# Changing an antibody Fv against a Rhodospirillales peptidase-domain protein

The target was a peptidase S24/S26A/S26B/S26C domain-containing protein from a Rhodospirillales bacterium. Its binding site consisted mostly of loops, with several hydrophobic side chains contributed by strands and helices.

Target sequence: MFTVVRTTTNLSLDEHFIKHPAATFFVKAEGEGMEAHGIFKGDTLIIDRSLNPEKNSIVIVVIDGELTVRSFSDIDSEEAAVWGVVRGSVRDLL

Starting antibody Fv: VH: EVQLVESGPSLVKPSQTLSLTCSVTGDSKKYRSINWIRKFPGNKLEFMGYIDEIGETFYKPSLKSRISITRDTSKNQYFLQLNSVTAEDTATYYCARAGPDKYANGFSFGYWGQGTSVTVSS VL: DIQMTQTTSSLSASLGDGITISCRASQDIEKRLNWYQQKPDGTVKLLIYYASSLYSGVPSRFSGSGSGTDYSLTISNLEQEDIATYFCQQYYDIPVTFGGGTKLEIK

The two are predicted to dock like this:
């Protein structure tokens, strides 16, 4: 059980997530298995291709010509082709 | 071991279409983003566009009306087409892609071809 | 487009010296900056990515630094094979853009 605190800060989701418009892409998560990282089927993922991945990043890689969501820590090959870094996600709860 | 080689005509007449090929060898992976970059006389480099690992393209806005980038993944070849060329398109053309470093960004080009010189002249 | 400026178009230095090449962006690029070496034969190699990360196989006498709009490539203990033109390139936004280059000559 937790409580919430109202912030007085204005929030524009575009300004928050879309820092590099030409490098920003939106994809729909269709698979399963990333729930431990907070990624669920049906989520809209916000991908920024100008970012460098870090140890705890969630990334998009290409496997067999398809975009695949992976934890960067699970990528063992230095030949991995990171397509982009997941900056955030949006889940529709209604 | 990964090698990129550009090929195509060295001379193209004004108003014609420039067509170049980037052939990739030494890499078993057929799904890579390939970028086209040209160097003008005077050493100015210009990014032209890319085709990404899933076949989607980006073109520099100033070139968008004249440029096409395509690929044949079965042959590991990538193609640049530039329509309606003028003398201002005279340049050395390169294909380039990211290297194997997983911490690097896809626009940190670790592999470059040697370039192919193209002159646009009547 | 983000403009990248290398105000020094050429440098001369002696073997064994250190040199610094500067690069300035028209806006904050948050260290999204690469350095490339182009040899006289036209061969291009990536030296530095993310402003300061040394690319695999690059000698440690190359180093990069900077943040915001101002970036530098430092080459220590110059060797004959360092004769080349050096380019910075931003990847903060697309299209990526390059500086005008700095040609290094050894005297």
């Amino acid at each position: 059980m937790f409580t919430v605190v109202r912030t007085t800060t204005n929030l524009s989701l575009d300004e928050h997530f879309i820092k590099h418009p030409a490098a920003t892409f939106f994809v729909k998560a269709e698979g399963e298995g990333m729930e431990a990282h907070g990624i669920f089927k049906g989520d809209t993922l916000i991908i920024d291709r100008s970012l460098n991945p870090e140890k705890n990043s969630i990334v998009i890689v290409v496997i067999d010509g398809e975009l695949t969501v992976r934890s960067f820590s699970d990528i063992d090959s230095e030949e991995a082709a990171v397509w982009g870094v997941v900056r955030g996600s949006v889940r529709d709860l209604l | 071991e990964v090698q990129l080689v550009e090929s195509g005509p060295s001379l193209v007449k004004p108003s014609q279409t420039l067509s170049l090929t980037c052939s990739v060898t030494g890499d078993s992976k057929k799904y890579r983003s390939i970028n086209w970059i040209r160097k003008f006389p005077g050493n100015k480099l210009e990014f032209m566009g890319y085709i990404d690992e899933i076949g989607e393209t980006f073109y520099k806005p100033s070139l968008k009306s004249r440029i096409s980038i395509t690929r044949d993944t079965s042959k590991n070849q990538y193609f640049l087409q530039l329509n309606s060329v003028t003398a201002e398109d005279t340049a050395t053309y390169y294909c380039a892609r990211a290297g194997p470093d997983k911490y690097a960004n896809g626009f940190s080009f670790g592999y470059w071809g040697q370039g192919t010189s193209v002159t646009v002249s009547s | 487009d983000i403009q990248m400026t290398q105000t020094t178009s050429s440098l001369s230095a002696s073997l064994g010296d250190g040199i610094t090449i500067s690069c300035r962006a028209s806006q904050d690029i948050e260290k999204r900056l690469n350095w490339y070496q182009q040899k006289p034969d036209g061969t291009v190699k990536l030296l530095i990515y993310y402003a300061s990360s040394l690319y695999s196989g690059v000698p440690s006498r190359f180093s990069g630094s900077g943040s915001g709009t101002d970036y530098s490539l430092t080459i220590s203990n110059l060797e004959q094979e360092d004769i080349a033109t050096y380019f910075c390139q931003q990847y903060y936004d697309i299209p990526v853009t390059f500086g005008g280059g700095t040609k290094l000559e050894i005297k």

HC and LC mark the binder's heavy and light chains, and numbering runs sequentially along each chain, with no antibody scheme applied. All structures and binding effects described here were predicted by computation and are not experimental findings.

## 1. HC Tyr103Ile + LC Glu30Asp

This variant was predicted to bind far less tightly than the parent sequence, here the starting design. In CDR-H3, HC Tyr103 had rested against target Phe72 and hydrogen-bonded through its backbone to target Asn52, while LC Glu30 had no stable contact. The variant could not be placed reliably. Branched isoleucine may have been a poor substitute for a flat ring, though the changes were not separated.

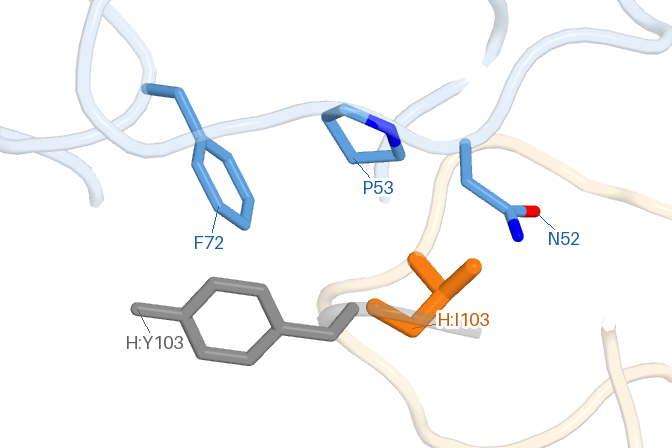
HC Tyr103Ile, with the old side chain in gray, the new one in orange, and target Asn52, Pro53 and Phe72 in blue. Throughout, dashed lines are the polar contacts of just the one model drawn; the text counts only contacts that most of the models share.

## 2. HC Tyr31Asn + HC Lys102Met + LC Arg32Val

Predicted binding deteriorated sharply versus the parent sequence. HC Tyr31 had lain against target Asp64 and Gly65, and LC Arg32 had grazed target Ser50 and Leu51. HC Lys102 had leaned on target Phe72 and hydrogen-bonded to the Ile75 backbone. Methionine lacks lysine's donor group, but with no dependable model of the complex, that was only one possible cause.

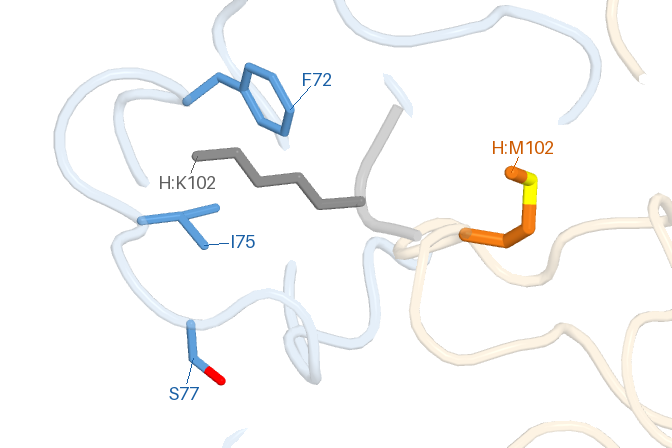
HC Lys102Met, overlaid on the earlier design's pose, with target Phe72, Ile75 and Ser77.

## 3. HC Glu53Leu + HC Tyr103Lys

The computed result was a large regression from the parent sequence. HC Glu53, in CDR-H2, had formed a salt bridge with target Arg49 and packed against Val62 and Trp83. The variant's position was uncertain. Removing the ring beside target Phe72 was again a suspect, although leucine may also have suited the Arg49 neighborhood poorly.

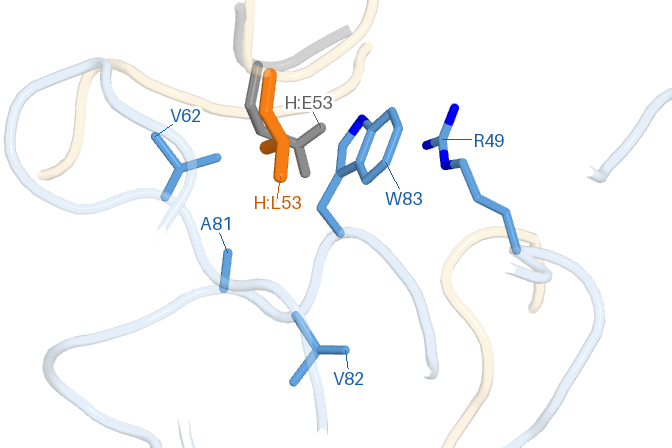
HC Glu53Leu with target Arg49, Val62 and Trp83.

## 4. HC Glu53Gln + HC Ala98Pro + HC Pro100Lys

This variant was predicted to bind more tightly, and it became the parent sequence. HC Gln53 gave up the salt bridge but stayed against target Val62 and Trp83. In CDR-H3, HC Pro98 gained a glancing contact with target Ala81, and HC Lys100 skimmed target Ser77 through Ala80, where proline had only brushed Glu78. A more positive charge near this acidic loop, or a CDR reshaped by moving the proline, could have helped.

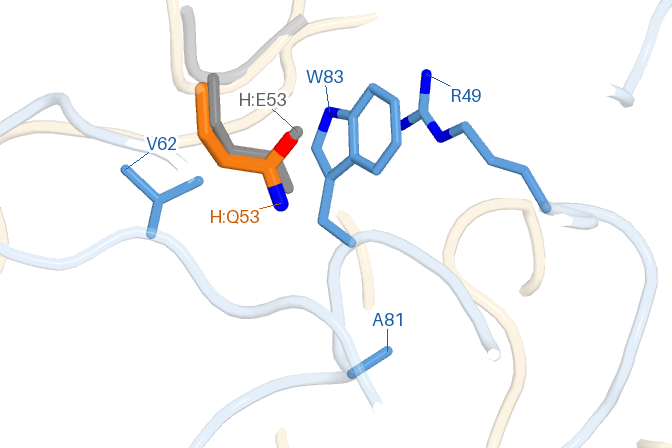
HC Glu53Gln with target Arg49, Val62, Ala81 and Trp83.

## 5. HC Gly99Phe + LC Tyr92Leu

Modelled binding fell far below that of the parent sequence. HC Gly99 had lightly touched target Ala80 and Ala81, and LC Tyr92, in CDR-L3, had packed against target His20. No trustworthy arrangement emerged for the variant. Phenylalanine may have been too bulky for the glycine's place, but the light-chain change could not be excluded.

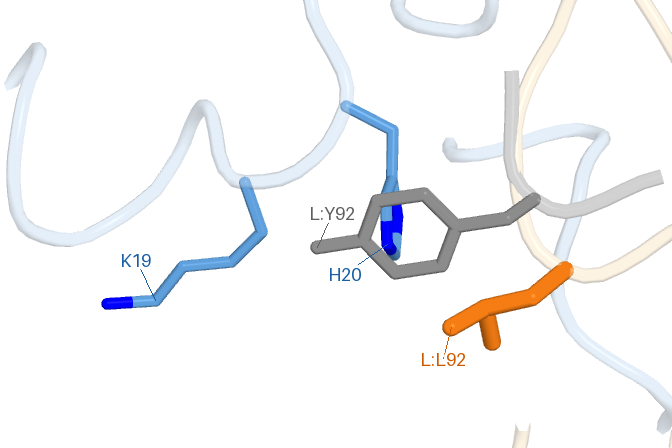
LC Tyr92Leu with target Lys19 and His20.

## 6. HC Gln53Glu + LC Glu30Asp

The prediction showed essentially no change from the parent sequence, which was kept. HC Glu53 recovered the salt bridge to target Arg49 and packed against Val62, though no longer Trp83. LC Asp30, like the glutamate, found no lasting partner, while HC Arg32 settled against target Ala81. This suggested that the salt bridge offered little net advantage, and that the isoleucine had been the problem in trial 1.

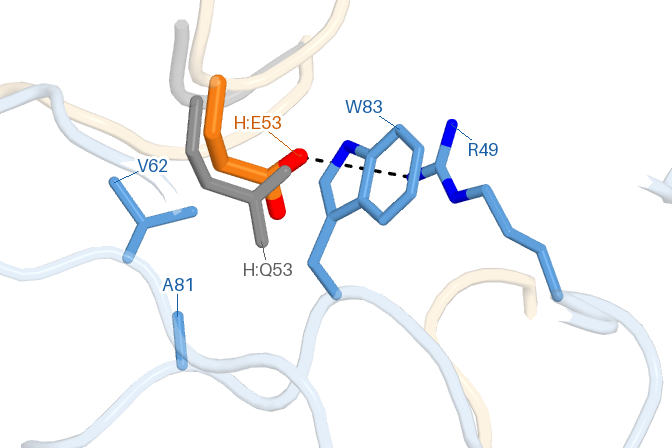
HC Gln53Glu with target Arg49, Val62, Ala81 and Trp83.

## 7. HC Arg32Gly + HC Tyr103Phe

The variant was expected to bind about as tightly as the parent sequence and was not adopted. HC Phe103 preserved both the packing against target Phe72 and the backbone hydrogen bond to Asn52, so the ring seemed sufficient without its hydroxyl. HC Gly32 lost only the arginine's faint contacts with target Glu79 and Ala80.

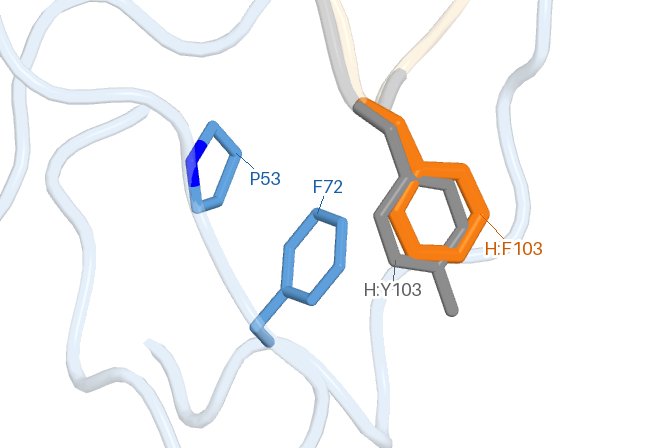
HC Tyr103Phe with target Pro53 and Phe72.

## 8. HC Ser33Arg + HC Tyr50Arg

Predicted binding deteriorated greatly versus the parent sequence. HC Ser33 had just reached target Arg49, and HC Tyr50 had hydrogen-bonded to it. Both new arginines put positive charge beside that residue. Repulsion probably outweighed the gains, which included hydrogen bonds from HC Arg33 to the target backbone at Ala80 and Val82, and a salt bridge from HC Arg97 to target Glu79.

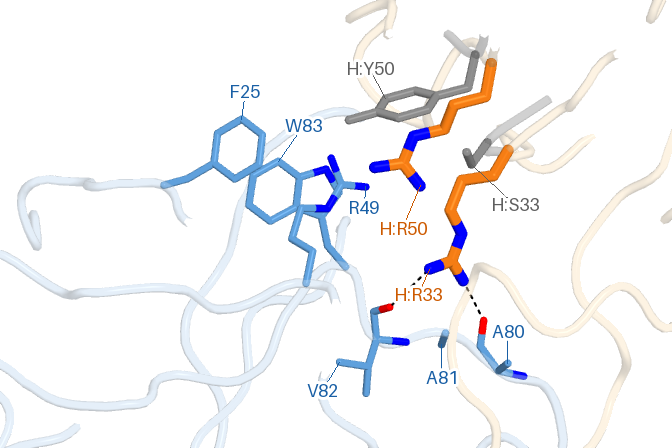
HC Ser33Arg + HC Tyr50Arg with target Phe25, Arg49, Ala80 and Val82.

## 9. HC Tyr31Arg + LC Ile94Leu

The computed outcome was no real change, so the parent sequence stood. In CDR-H1, HC Tyr31 had covered target Val62, Asp64 and Gly65, whereas arginine only grazed the latter two. LC Leu94 kept the contact with target Ala22 but lost Ala23. A new backbone hydrogen bond from LC Tyr92 to target Ser50 may have compensated, or the lost packing mattered little.

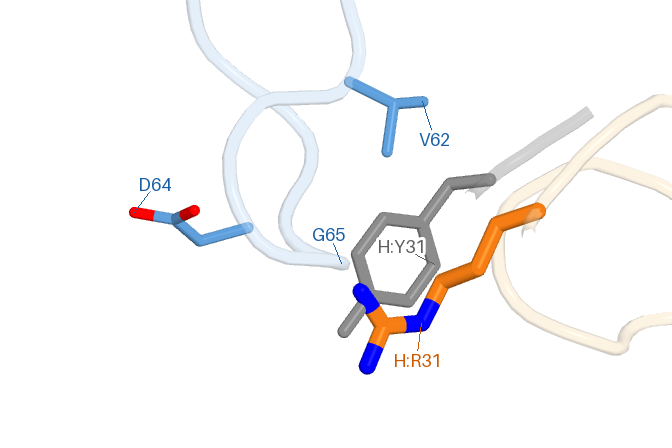
HC Tyr31Arg with target Val62, Asp64 and Gly65.

## 10. HC Arg32Val + HC Tyr50Arg

This variant was predicted to bind less tightly than the parent sequence. HC Arg50 again replaced a hydrogen bond to target Arg49 with a nearby like charge, although HC Asp52 gained packing there. HC Val32 lost the marginal contacts with target Glu79 and Ala80. Since glycine had been tolerated at that position, repulsion from HC Arg50 was the likelier cause.

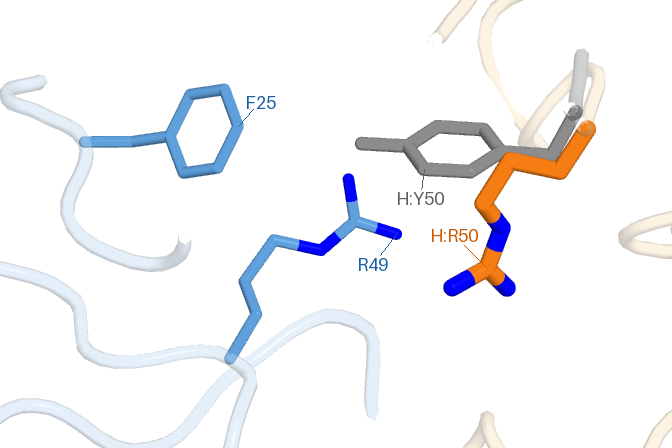
HC Tyr50Arg with target Phe25 and Arg49.

## 11. HC Lys100Arg + HC Asn105Ser

Modelled binding weakened relative to the parent sequence. HC Asn105, in CDR-H3, had hydrogen-bonded to the target backbone at Arg49, Ser50 and Leu51. The shorter serine made only slight contact with that loop. HC Arg100 sat more firmly against target Glu79 than lysine had, so losing the asparagine's amide seemed the better explanation.

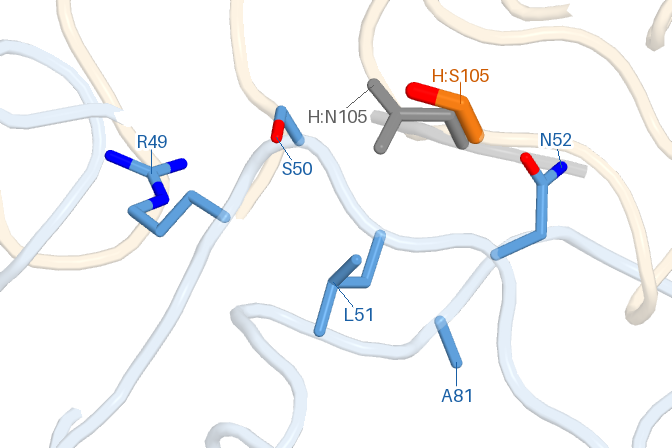
HC Asn105Ser with target Arg49, Ser50, Leu51 and Asn52.

## 12. HC Ile54His + LC Arg32Tyr

The prediction was a steep regression from the parent sequence. HC Ile54, in CDR-H2, had packed against target Val62 and Leu67. Histidine kept Leu67 and hydrogen-bonded to the Gly65 backbone, but lost Val62. In CDR-L1, LC Tyr32 traded the arginine's hydrogen bond to the target Ser50 backbone for packing against His20, while LC Tyr92 gained a backbone bond to Ser50. Either a polar ring on a hydrophobic patch or the bulky LC tyrosine could have been costly, but the contacts did not explain so large a drop.

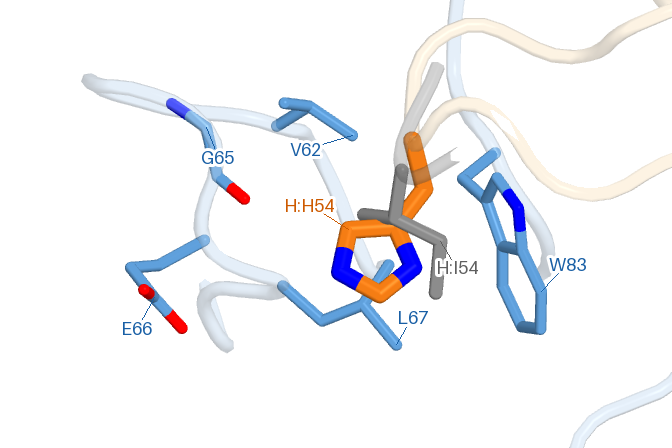
HC Ile54His with target Val62, Gly65 and Leu67.

## 13. HC Glu56Ile + LC Arg32Gln

This variant was computed to bind more tightly and took over as the parent sequence. HC Glu56, in CDR-H2, had lacked a consistent partner, whereas isoleucine lay against target Phe25. LC Gln32 kept the hydrogen bond to the target Ser50 backbone without arginine's charge. At target Arg49, HC Asp52 gained packing and HC Tyr50 lost its hydrogen bond. The added hydrophobic contact was a plausible benefit, though neither change was tested alone.

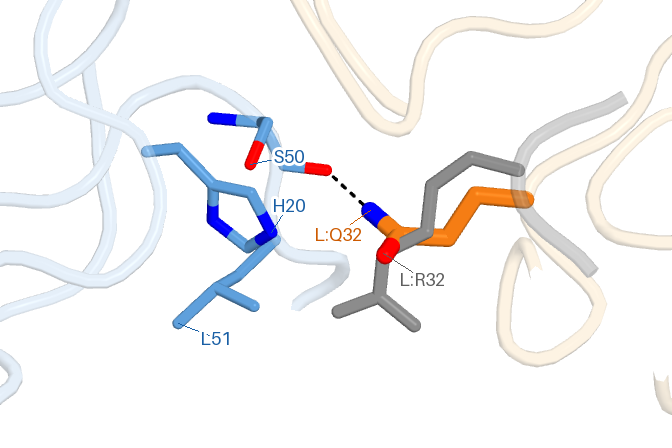
LC Arg32Gln with target His20, Ser50 and Leu51.

## 14. HC Phe58Tyr + LC Ser53Thr

Predicted binding held steady, and the parent sequence was retained. Either ring at HC position 58 merely brushed target Ala22, and neither side chain at LC position 53 engaged the target stably. HC Tyr103 picked up a contact with target Glu54 to no evident benefit. These conservative changes were probably too peripheral to matter.

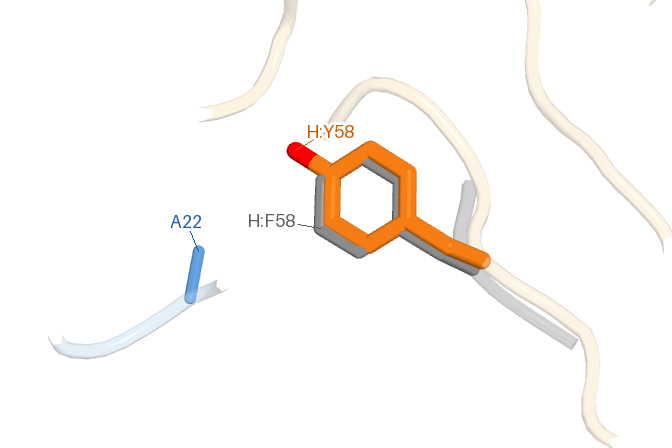
HC Phe58Tyr with target Ala22.

## 15. HC Gly106Met + LC Tyr92Asn

The modelled result was an improvement on the parent sequence, and both changes were kept. HC Gly106 had scarcely reached target Ala81, whereas methionine packed against Arg49, adding contact without positive charge. LC Asn92 replaced ring packing with a hydrogen bond to target His20, and LC Glu30 now bonded to that histidine too. LC Ile94 lost target Ala23. Either change, or both, could have supplied the gain.

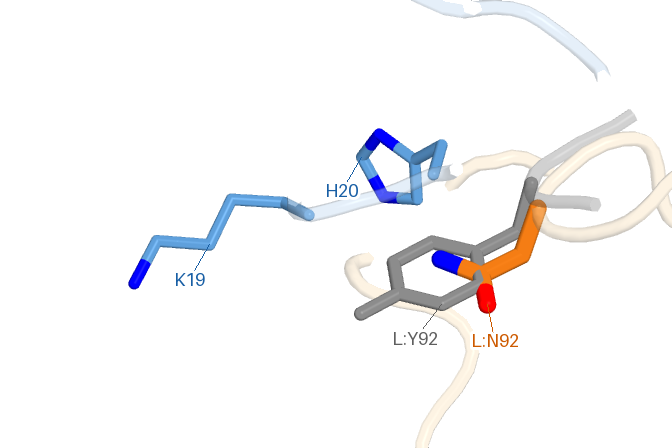
LC Tyr92Asn with target Lys19 and His20.

## The resulting design and what the target favored

The trial 15 design was the best overall, with predicted binding far better than at the start. It carried HC Glu53Gln + HC Glu56Ile + HC Ala98Pro + HC Pro100Lys + HC Gly106Met + LC Arg32Gln + LC Tyr92Asn, and its interface was modelled with confidence.

Final sequence: VH: EVQLVESGPSLVKPSQTLSLTCSVTGDSKKYRSINWIRKFPGNKLEFMGYIDQIGITFYKPSLKSRISITRDTSKNQYFLQLNSVTAEDTATYYCARPGKDKYANMFSFGYWGQGTSVTVSS VL: DIQMTQTTSSLSASLGDGITISCRASQDIEKQLNWYQQKPDGTVKLLIYYASSLYSGVPSRFSGSGSGTDYSLTISNLEQEDIATYFCQQYNDIPVTFGGGTKLEIK

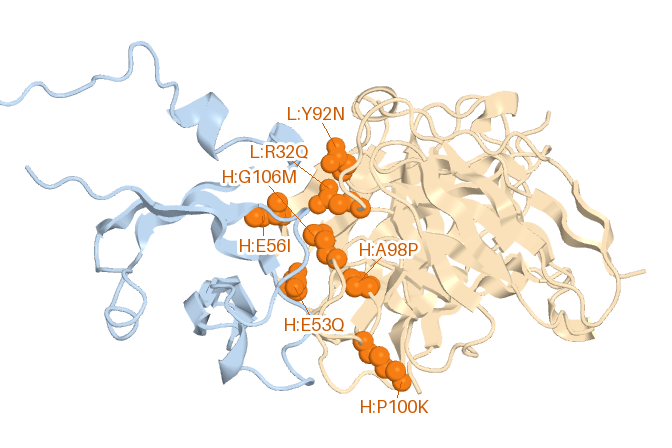
The whole final complex, with the target in pale blue, the binder in pale orange and side chains that differ from the start as orange spheres.

Because changes always came in groups, preferences at single positions remained inferences. The predictions favored an interface centered on the target loop from Arg49 to Asn52. Acidic HC Asp52 and nonpolar HC Met106 met the arginine, the amides of HC Asn105 and LC Gln32 bonded to the loop's backbone, and LC Tyr50 and LC Tyr91 lay against target Asn52.

Around that center, they favored an aromatic ring at HC 103 for target Phe72, with HC Lys102 reaching the target Ile75 backbone. Aliphatic side chains suited HC 54, against target Val62 and Leu67, and HC 56, against target Phe25. Hydrogen-bonding groups at LC 30 and LC 92 suited target His20, while HC 53 accepted glutamine or glutamate.

The clearest thing to avoid was positive charge beside target Arg49. Predicted binding also suffered in variants that removed the HC 103 ring, shortened HC Asn105, made HC 54 polar or put bulk at HC Gly99.